The binder covered a patch of strands and loops on a DUF4178 domain-containing protein from Bacillota, where exposed hydrophobic side chains lay among acidic residues and serines.

Target sequence: MGIFDKIFGRKPGKAGNKVEKRHLLNMRVGDIVSYDLIDYTVVGLIKYEDSGYTWTAYQLEGDGERVWLGVEQDDALEAGIYKPVKLDLGDKPPRKITYRDKVFYLDEAGSATIVAVEGQAGAVAGQRISYWEYEDESEDYALSVEMWGGDLEVSFGYYIHPRELSIMAGSHN

Starting sequence of the 80-residue helical minibinder: QNEEILEKFREQFKILEELYEEAKRRGDEEAIKDAERIRRALSRLLSYYEQGLASDENAEDMFSQREEYADKLKEYLESQ

This is the structural model for those sequences.
């Protein structure tokens, strides 16, 4: 672990007392997102909607890795970095999950419609999915569970402050 | 190309070289890796700027983020 993790604490982002980072809500495939000294290319995105509530998952590729950047705007802009993990939850996600020495509690569950897809994100617009969102006791870490066509997919994530992200539009966007 | 921005890059690369050499003198492998990460990120940003992919505003904003990492590495090395 480098010293930067100790210095840059992780907590929910807040909408600043200034103009929000507008690029997080409108990024396109080919745009560049800089985080933690890594420059990622947006290679896919999925937009979700549940009862008028929307959020976006951007698939990022950089430094030989792929991660998902989850972005949500309600009262404040919130962001998290997620990676798929192998975790067998059976057919029904439980209310409590122990993973990596952390205890995660179910915070929210529902169903969503996929309303937009770009790139090789593995989704189709109009598709519906079920989702379960978990947070650990610190509320710094998350598990995101989604049911896609009968398959559960689990991602482990952590929240970041939107100000840690810098965005450059791609040359053809 | 804004010459003030380019001068900031040149000055920061010099600082990073000094931090890298200090980390090497101490044999602090994690500090060496951190200095290398910061330098590579700064070099990539300069490339974006020189190619016109990053605007002056993009370059200044992203430079500030990299500068913050370098400042913290410097503080760490000075506290040892």
């Amino acid at each position: 672990m480098g010293i930067f993790d100790k210095i840059f604490g992780r907590k929910p982002g807040k909408a600043g007392n200034k103009v929000e980072k507008r690029h997080l809500l409108n990024m396109r495939v080919g745009d560049i997102v800089s985080y933690d000294l890594i420059d990622y290319t947006v290679v896919g995105l999925i937009k979700y909607e549940d009862s008028g509530y929307t959020w976006t998952a951007y698939q990022l590729e950089g430094d030989g890795e792929r991660v998902w950047l989850g972005v949500e705007q309600d009262d404040a802009l919130e962001a998290g970095i997620y990676k798929p993990v192998k975790l067998d939850l059976g057919d029904k996600p439980p209310r409590k999950i122990t993973y990596r020495d952390k205890v995660f509690y179910l915070d929210e569950a529902g169903s969503a419609t996929i309303v937009a897809v770009e790139g090789q994100a593995g989704a189709v617009a109009g598709q519906r999915i079920s989702y379960w969102e978990y947070e650990d006791e610190s509320e710094d870490y998350a598990l995101s569970v989604e049911m896609w066509g009968g398959d559960l997919e689990v991602s482990f994530g952590y929240y970041i402050h939107p100000r840690e992200l810098s965005i450059m539009a791609g040359s053809h966007n | 190309q804004n010459e003030e921005i380019l001068e900031k890059f040149r000055e920061q690369f010099k600082i990073l070289e000094e931090l890298y050499e200090e980390a090497k003198r101490r044999g602090d492998e994690e500090a060496i890796k951190d200095a290398e990460r910061i330098r590579r990120a700064l070099s990539r940003l300069l490339s974006y700027y020189e190619q016109g992919l990053a605007s002056d505003e993009n370059a200044e904003d992203m430079f500030s983020q990299r500068e913050e990492y370098a400042d913290k590495l410097k503080e760490y090395l000075e506290s040892q």

Binder helix 2 lay against target D36, L37 and D39, while helix 3 also reached target S34, S166 and M168. All structures and outcomes here came from computation, with no experimental measurement behind them. Each trial was compared with the parent sequence, the best design up to that point.

## Trial 1

With I38S and Y69I, computed binding fell sharply. Binder I38 in helix 2 and Y69 in helix 3 had both rested against target L37. In a shifted pose, serine only grazed that leucine, while isoleucine kept the packing but could not supply tyrosine's hydrogen bond to target D36. Either loss could have mattered.

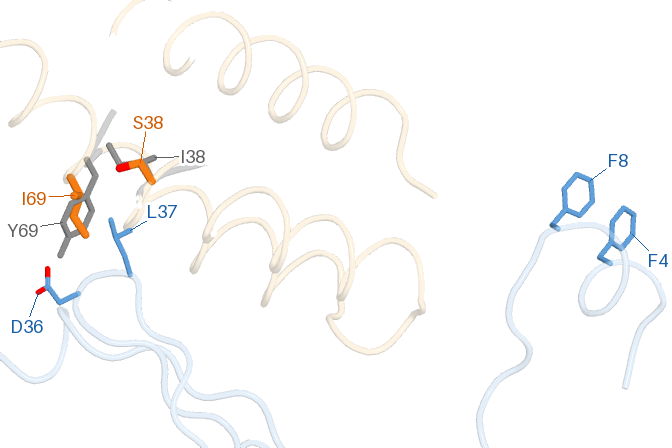
Y69I and I38S near target D36 and L37, with old side chains gray, new ones orange and target residues blue. Here and below, any dashes link polar atoms that lie close in one sampled model; the description keeps to bonds found in a majority of the models.

## Trial 2

A41L and N58P left the binder much less likely to bind, by the model. Binder A41 in helix 2 had touched target L37, and N58 in helix 3 had touched target M168. No reliable pose emerged. Leucine may have crowded the interface, or proline, lacking a backbone NH, may have disturbed its helix.

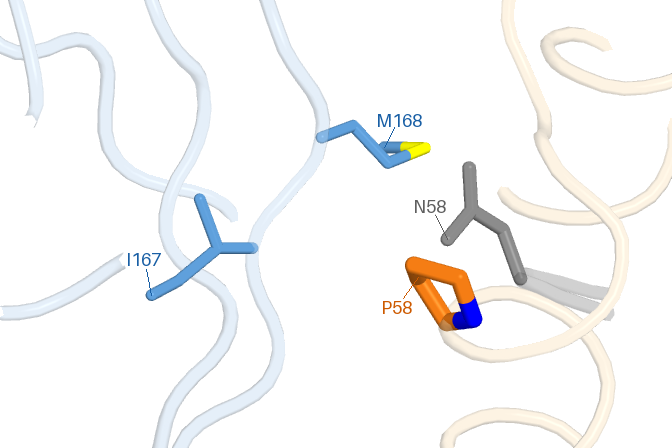
N58P near target I167 and M168, with the variant laid onto the earlier pose.

## Trial 3

Pairing E30I with A41L sent computed binding far down. Both lay in helix 2, where position 30 made no steady contact. Binder L41 still met target L37, but the pose shifted: binder R37 traded target D36 for D63, and binder Y48 lost its hydrogen bond to target D39. A second large drop with A41L suggested limited room there, though that replacement was never tested alone.

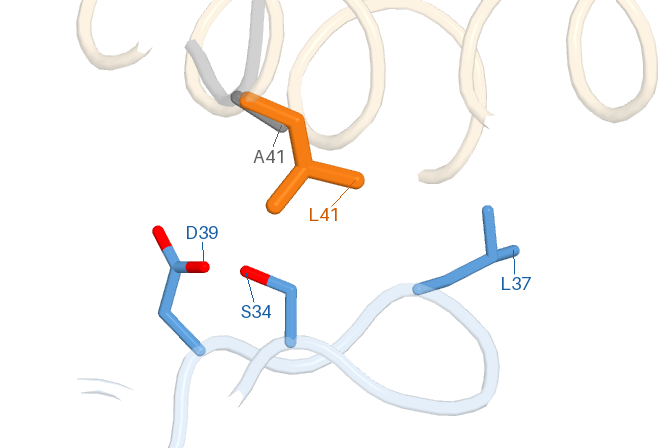
A41L near target S34, L37 and D39, with the old binder laid onto the new pose.

## Trial 4

The model found binding far less likely after R37G and Y69R, and could not place the binder reliably. Binder R37 had formed a salt bridge and a backbone hydrogen bond with target D36 while lying against target L37. Glycine could offer none of this, and arginine at 69 removed an aromatic ring from the same site.

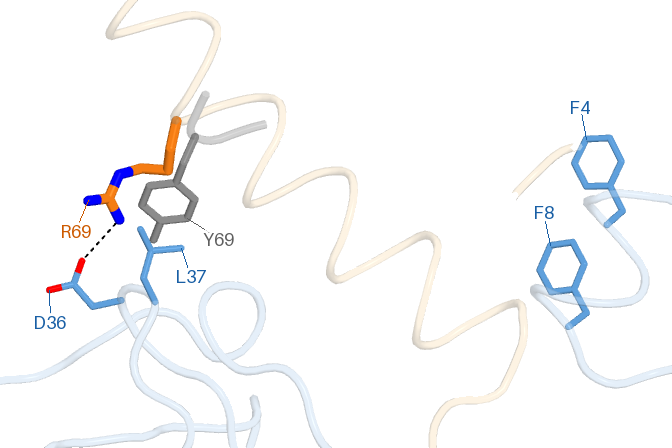
Y69R near target D36 and L37.

## Trial 5

L53M and R66I lowered computed binding. Either side chain at binder loop position 53 only brushed the area around target M168. The likelier cost was in helix 3, where R66 had hydrogen-bonded to target S34 and paired with target D39. Isoleucine could do neither, and just skimmed target L37 in a shifted pose.

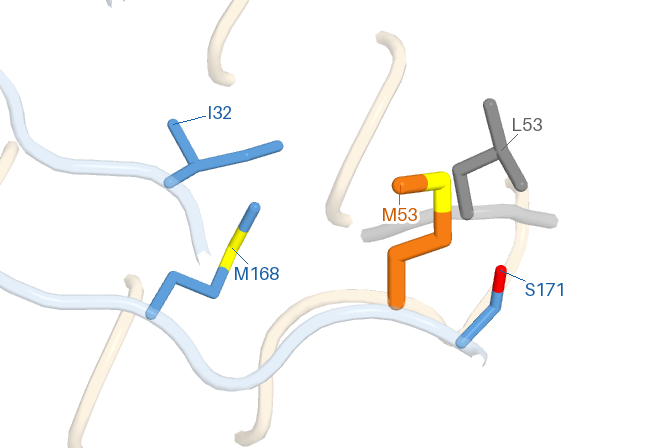
L53M near target I32, M168 and S171.

## Trial 6

After I38L and R44L, both in helix 2, computed binding dropped steeply and no dependable pose remained. Leucine at 44 lacked the charge for arginine's salt bridge with target D39. At 38 it stayed hydrophobic but changed the shape offered to target L37.

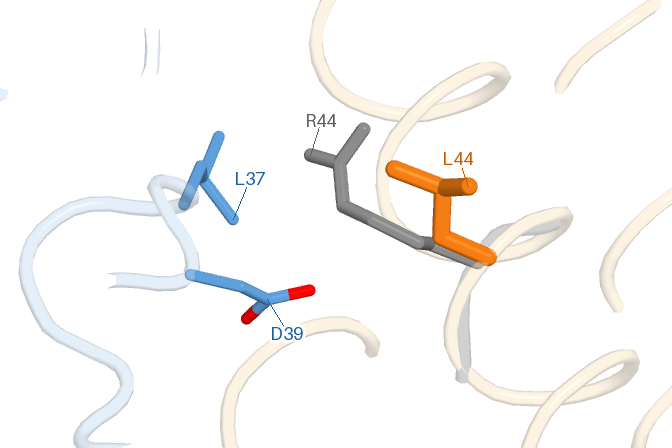
R44L near target L37 and D39, with the variant laid onto the earlier pose.

## Trial 7

D34F and L73S made the binder less likely to bind, by the model. Neither original residue had steadily touched the target. The pose shifted, and the new phenylalanine in helix 2 only glanced off target L37. The contacts did not explain the decline, though serine may have weakened the packing of helix 3 within the binder.

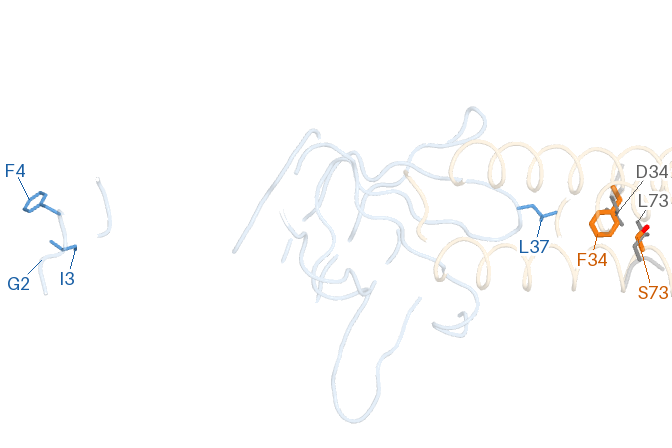
D34F and L73S with target G2, I3, F4 and L37.

## Trial 8

With E17D and M62F, computed binding went up. Position 17 in helix 1 made no steady contact either way. In helix 3, M62 had packed against target M168, whereas phenylalanine spread across target I32, S34, S166, I167 and M168. As the pose shifted, binder Q65 moved its hydrogen bond from target S166 to the backbone of target S34. A broad, flat ring covering these strands seemed the likelier source of the gain. Both replacements entered the parent sequence.

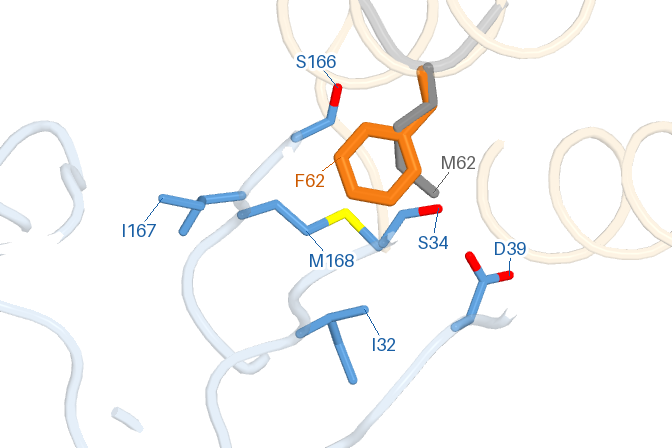
M62F near target I32, S34, S166, I167 and M168, with the old binder laid onto the new pose.

## Trial 9

E57V and F62Y, both in helix 3, brought a large fall in computed binding, with no trustworthy pose. Valine removed the charge that had paired with target K21. Tyrosine added a hydroxyl to the ring on the target's strands, where it may have lacked room or a hydrogen-bonding partner.

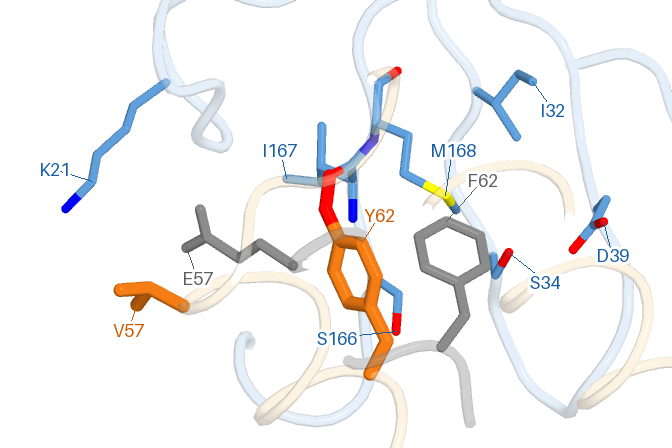
F62Y and E57V near target K21, I32, S34, S166 and M168.

## Trial 10

The binder became much less likely to bind, by the model, with A54V and D61S. Loop residue A54 had sat against target M168, but valine met target F8 instead. Binder Y48 also left M168, for target F4 and D5. In helix 3, serine lost aspartate's hydrogen bond to target S166. Both changes plausibly loosened the hold on that strand.

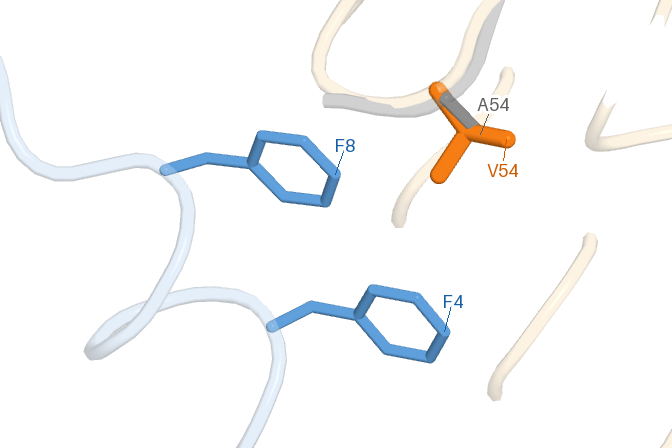
A54V near target F4 and F8, with the old binder laid onto the new pose.

## Trial 11

Computed binding went far down with R44I and L53G. Binder R44 had bonded to the backbone of target L37 and formed a salt bridge with target D39, which isoleucine scarcely reached. Position 53 touched the target only lightly before and after, so the missing arginine was the more evident explanation, although glycine might also have loosened the loop.

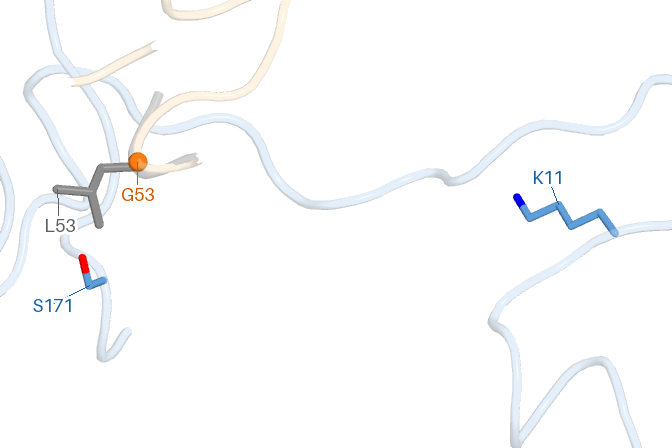
L53G with target K11 and S171.

## Trial 12

R37L and F62N made binding far less likely, by the model, and left the pose unresolved. Leucine could not maintain arginine's bonds to target D36, and small, polar asparagine was a poor substitute for the ring over target I32 and M168. Their separate costs were unknown.

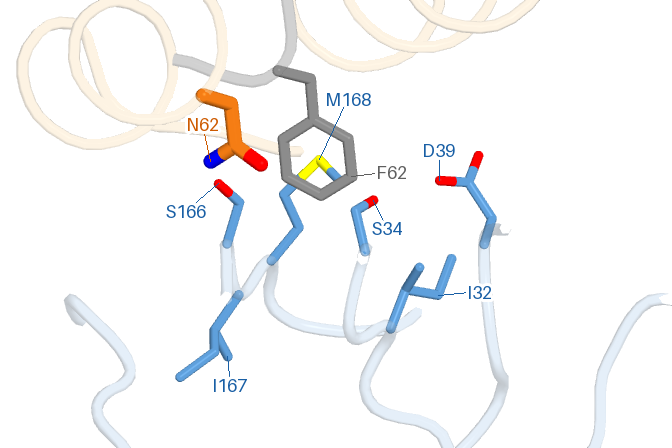
F62N near target I32, S34, S166, I167 and M168.

## Trial 13

Combining I38L with Y48G cut computed binding heavily. Binder Y48 in helix 2 had lain across target D39 and M168. The binder adopted a different pose, with glycine faintly touching target V124 and Q127 and leucine 38 making no steady contact. Losing the large ring may have unseated the helix, though I38L had also accompanied an earlier large drop.

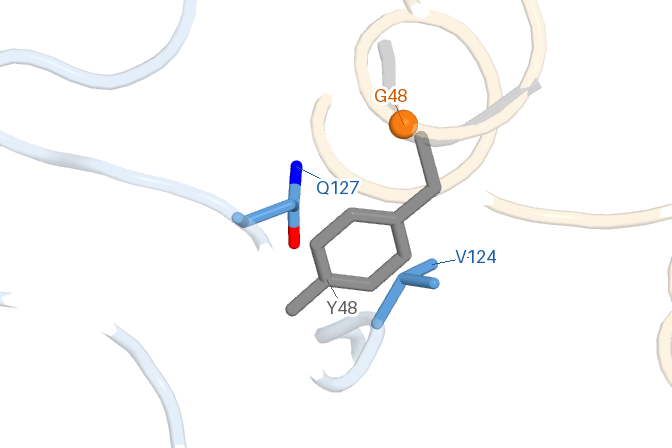
Y48G near target V124 and Q127, with the old binder laid onto the new pose.

## Trial 14

Computed binding declined with I38V and F62M. The shorter valine hardly reached target L37. Methionine covered only target S166 and M168, and binder Q65 returned to target S166, losing its bonds to target S34 and E164. This supported a role for phenylalanine at 62, although valine could have shared the blame.

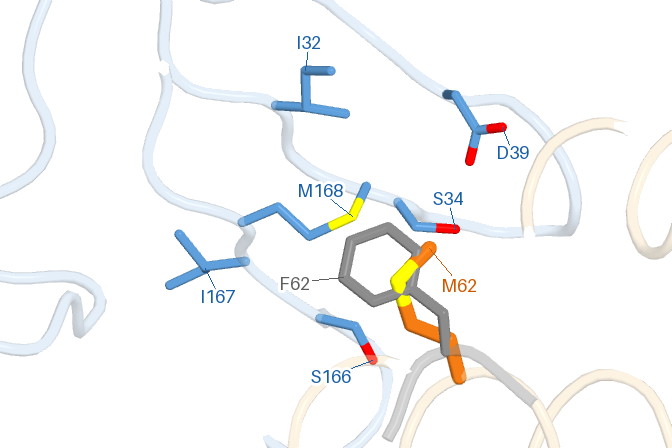
F62M near target I32, S34, S166, I167 and M168.

## Trial 15

L53F and E57D left computed binding essentially unchanged. Phenylalanine in the binder's loop settled against target I32, M168, G170 and S171, while the shorter aspartate lost the salt bridge to target K21. The effects may have cancelled, or both may have been minor. The parent sequence was kept.

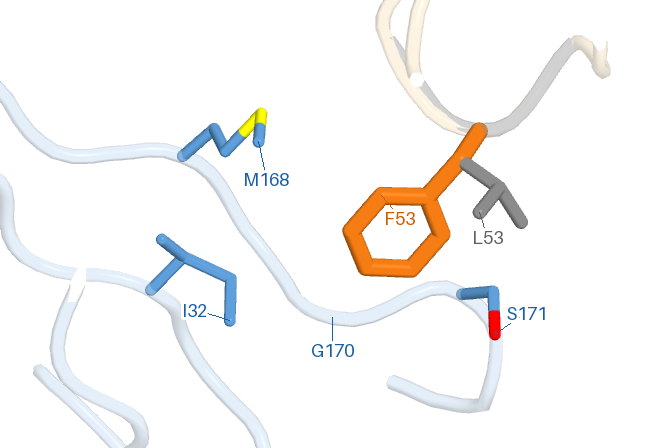
L53F near target I32, M168, G170 and S171, with the old binder laid onto the new pose.

## Trial 16

With L53V and A54R in the loop, the model rated binding much less likely and gave no credible pose. Arginine put a long, charged side chain where alanine had fitted against target M168. Together with A54V, this hinted that position 54 had little spare room, but neither replacement was isolated.

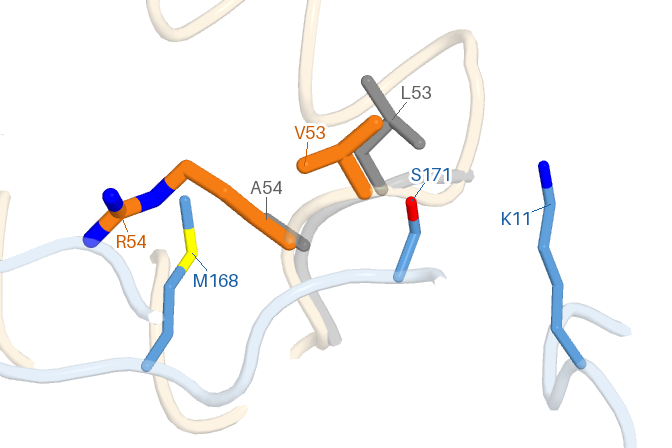
A54R and L53V near target K11, M168 and S171, with the variant laid onto the earlier pose.

## Trial 17

N58E and Y69H, both in helix 3, raised computed binding. Glutamate kept the contact with target M168 and added a hydrogen bond to the backbone of target A169, perhaps through its longer reach. Histidine packed less against target D36 but preserved the hydrogen bond to it and the contact with target L37. Either replacement could have contributed, and both were kept.

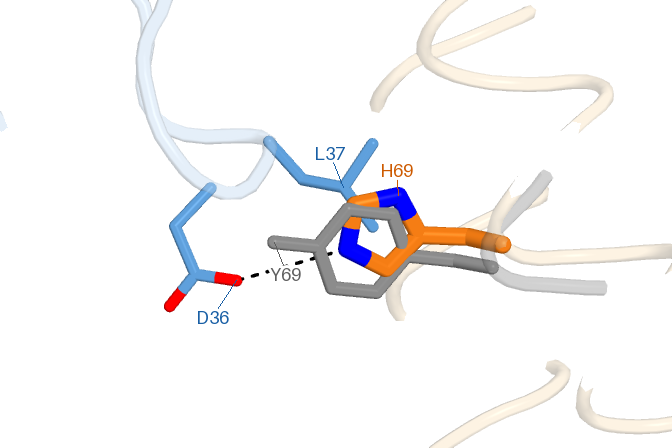
Y69H near target D36 and L37.

## What the predictions favored

The best design carried E17D, N58E, M62F and Y69H. It had a confidently modelled interface and higher computed binding than the start.

Its sequence: QNEEILEKFREQFKILDELYEEAKRRGDEEAIKDAERIRRALSRLLSYYEQGLASDEEAEDFFSQREEHADKLKEYLESQ

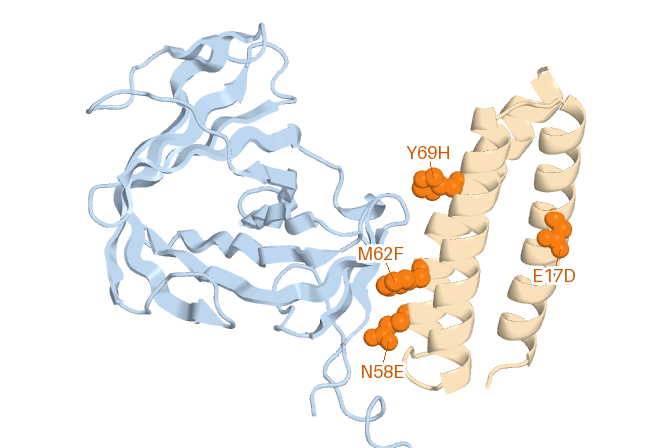
The whole final complex, with the target pale blue, the binder pale orange and side chains that differ from the start as orange spheres.

Because replacements came in pairs, preferences at single positions remained inferences. Around the target's acidic D36 and D39, the predictions favored arginines at binder positions 37, 44 and 66. Target L37 was best served by isoleucine at 38, alanine at 41 and, at 69, a ring such as histidine or tyrosine that could also hydrogen-bond to target D36.

Around target M168, they favored phenylalanine at binder position 62, tyrosine at 48, a small alanine at 54 and glutamate at 58. Binder D61 and Q65 supplied hydrogen bonds to target S166 and S34. The edge salt bridge from binder E57 to target K21 appeared dispensable, at least alongside L53F.

The predictions argued against removing the interface arginines, enlarging 41 or 54, changing I38, stripping the ring from 48, placing proline at 58, or exchanging F62 for tyrosine, asparagine or methionine.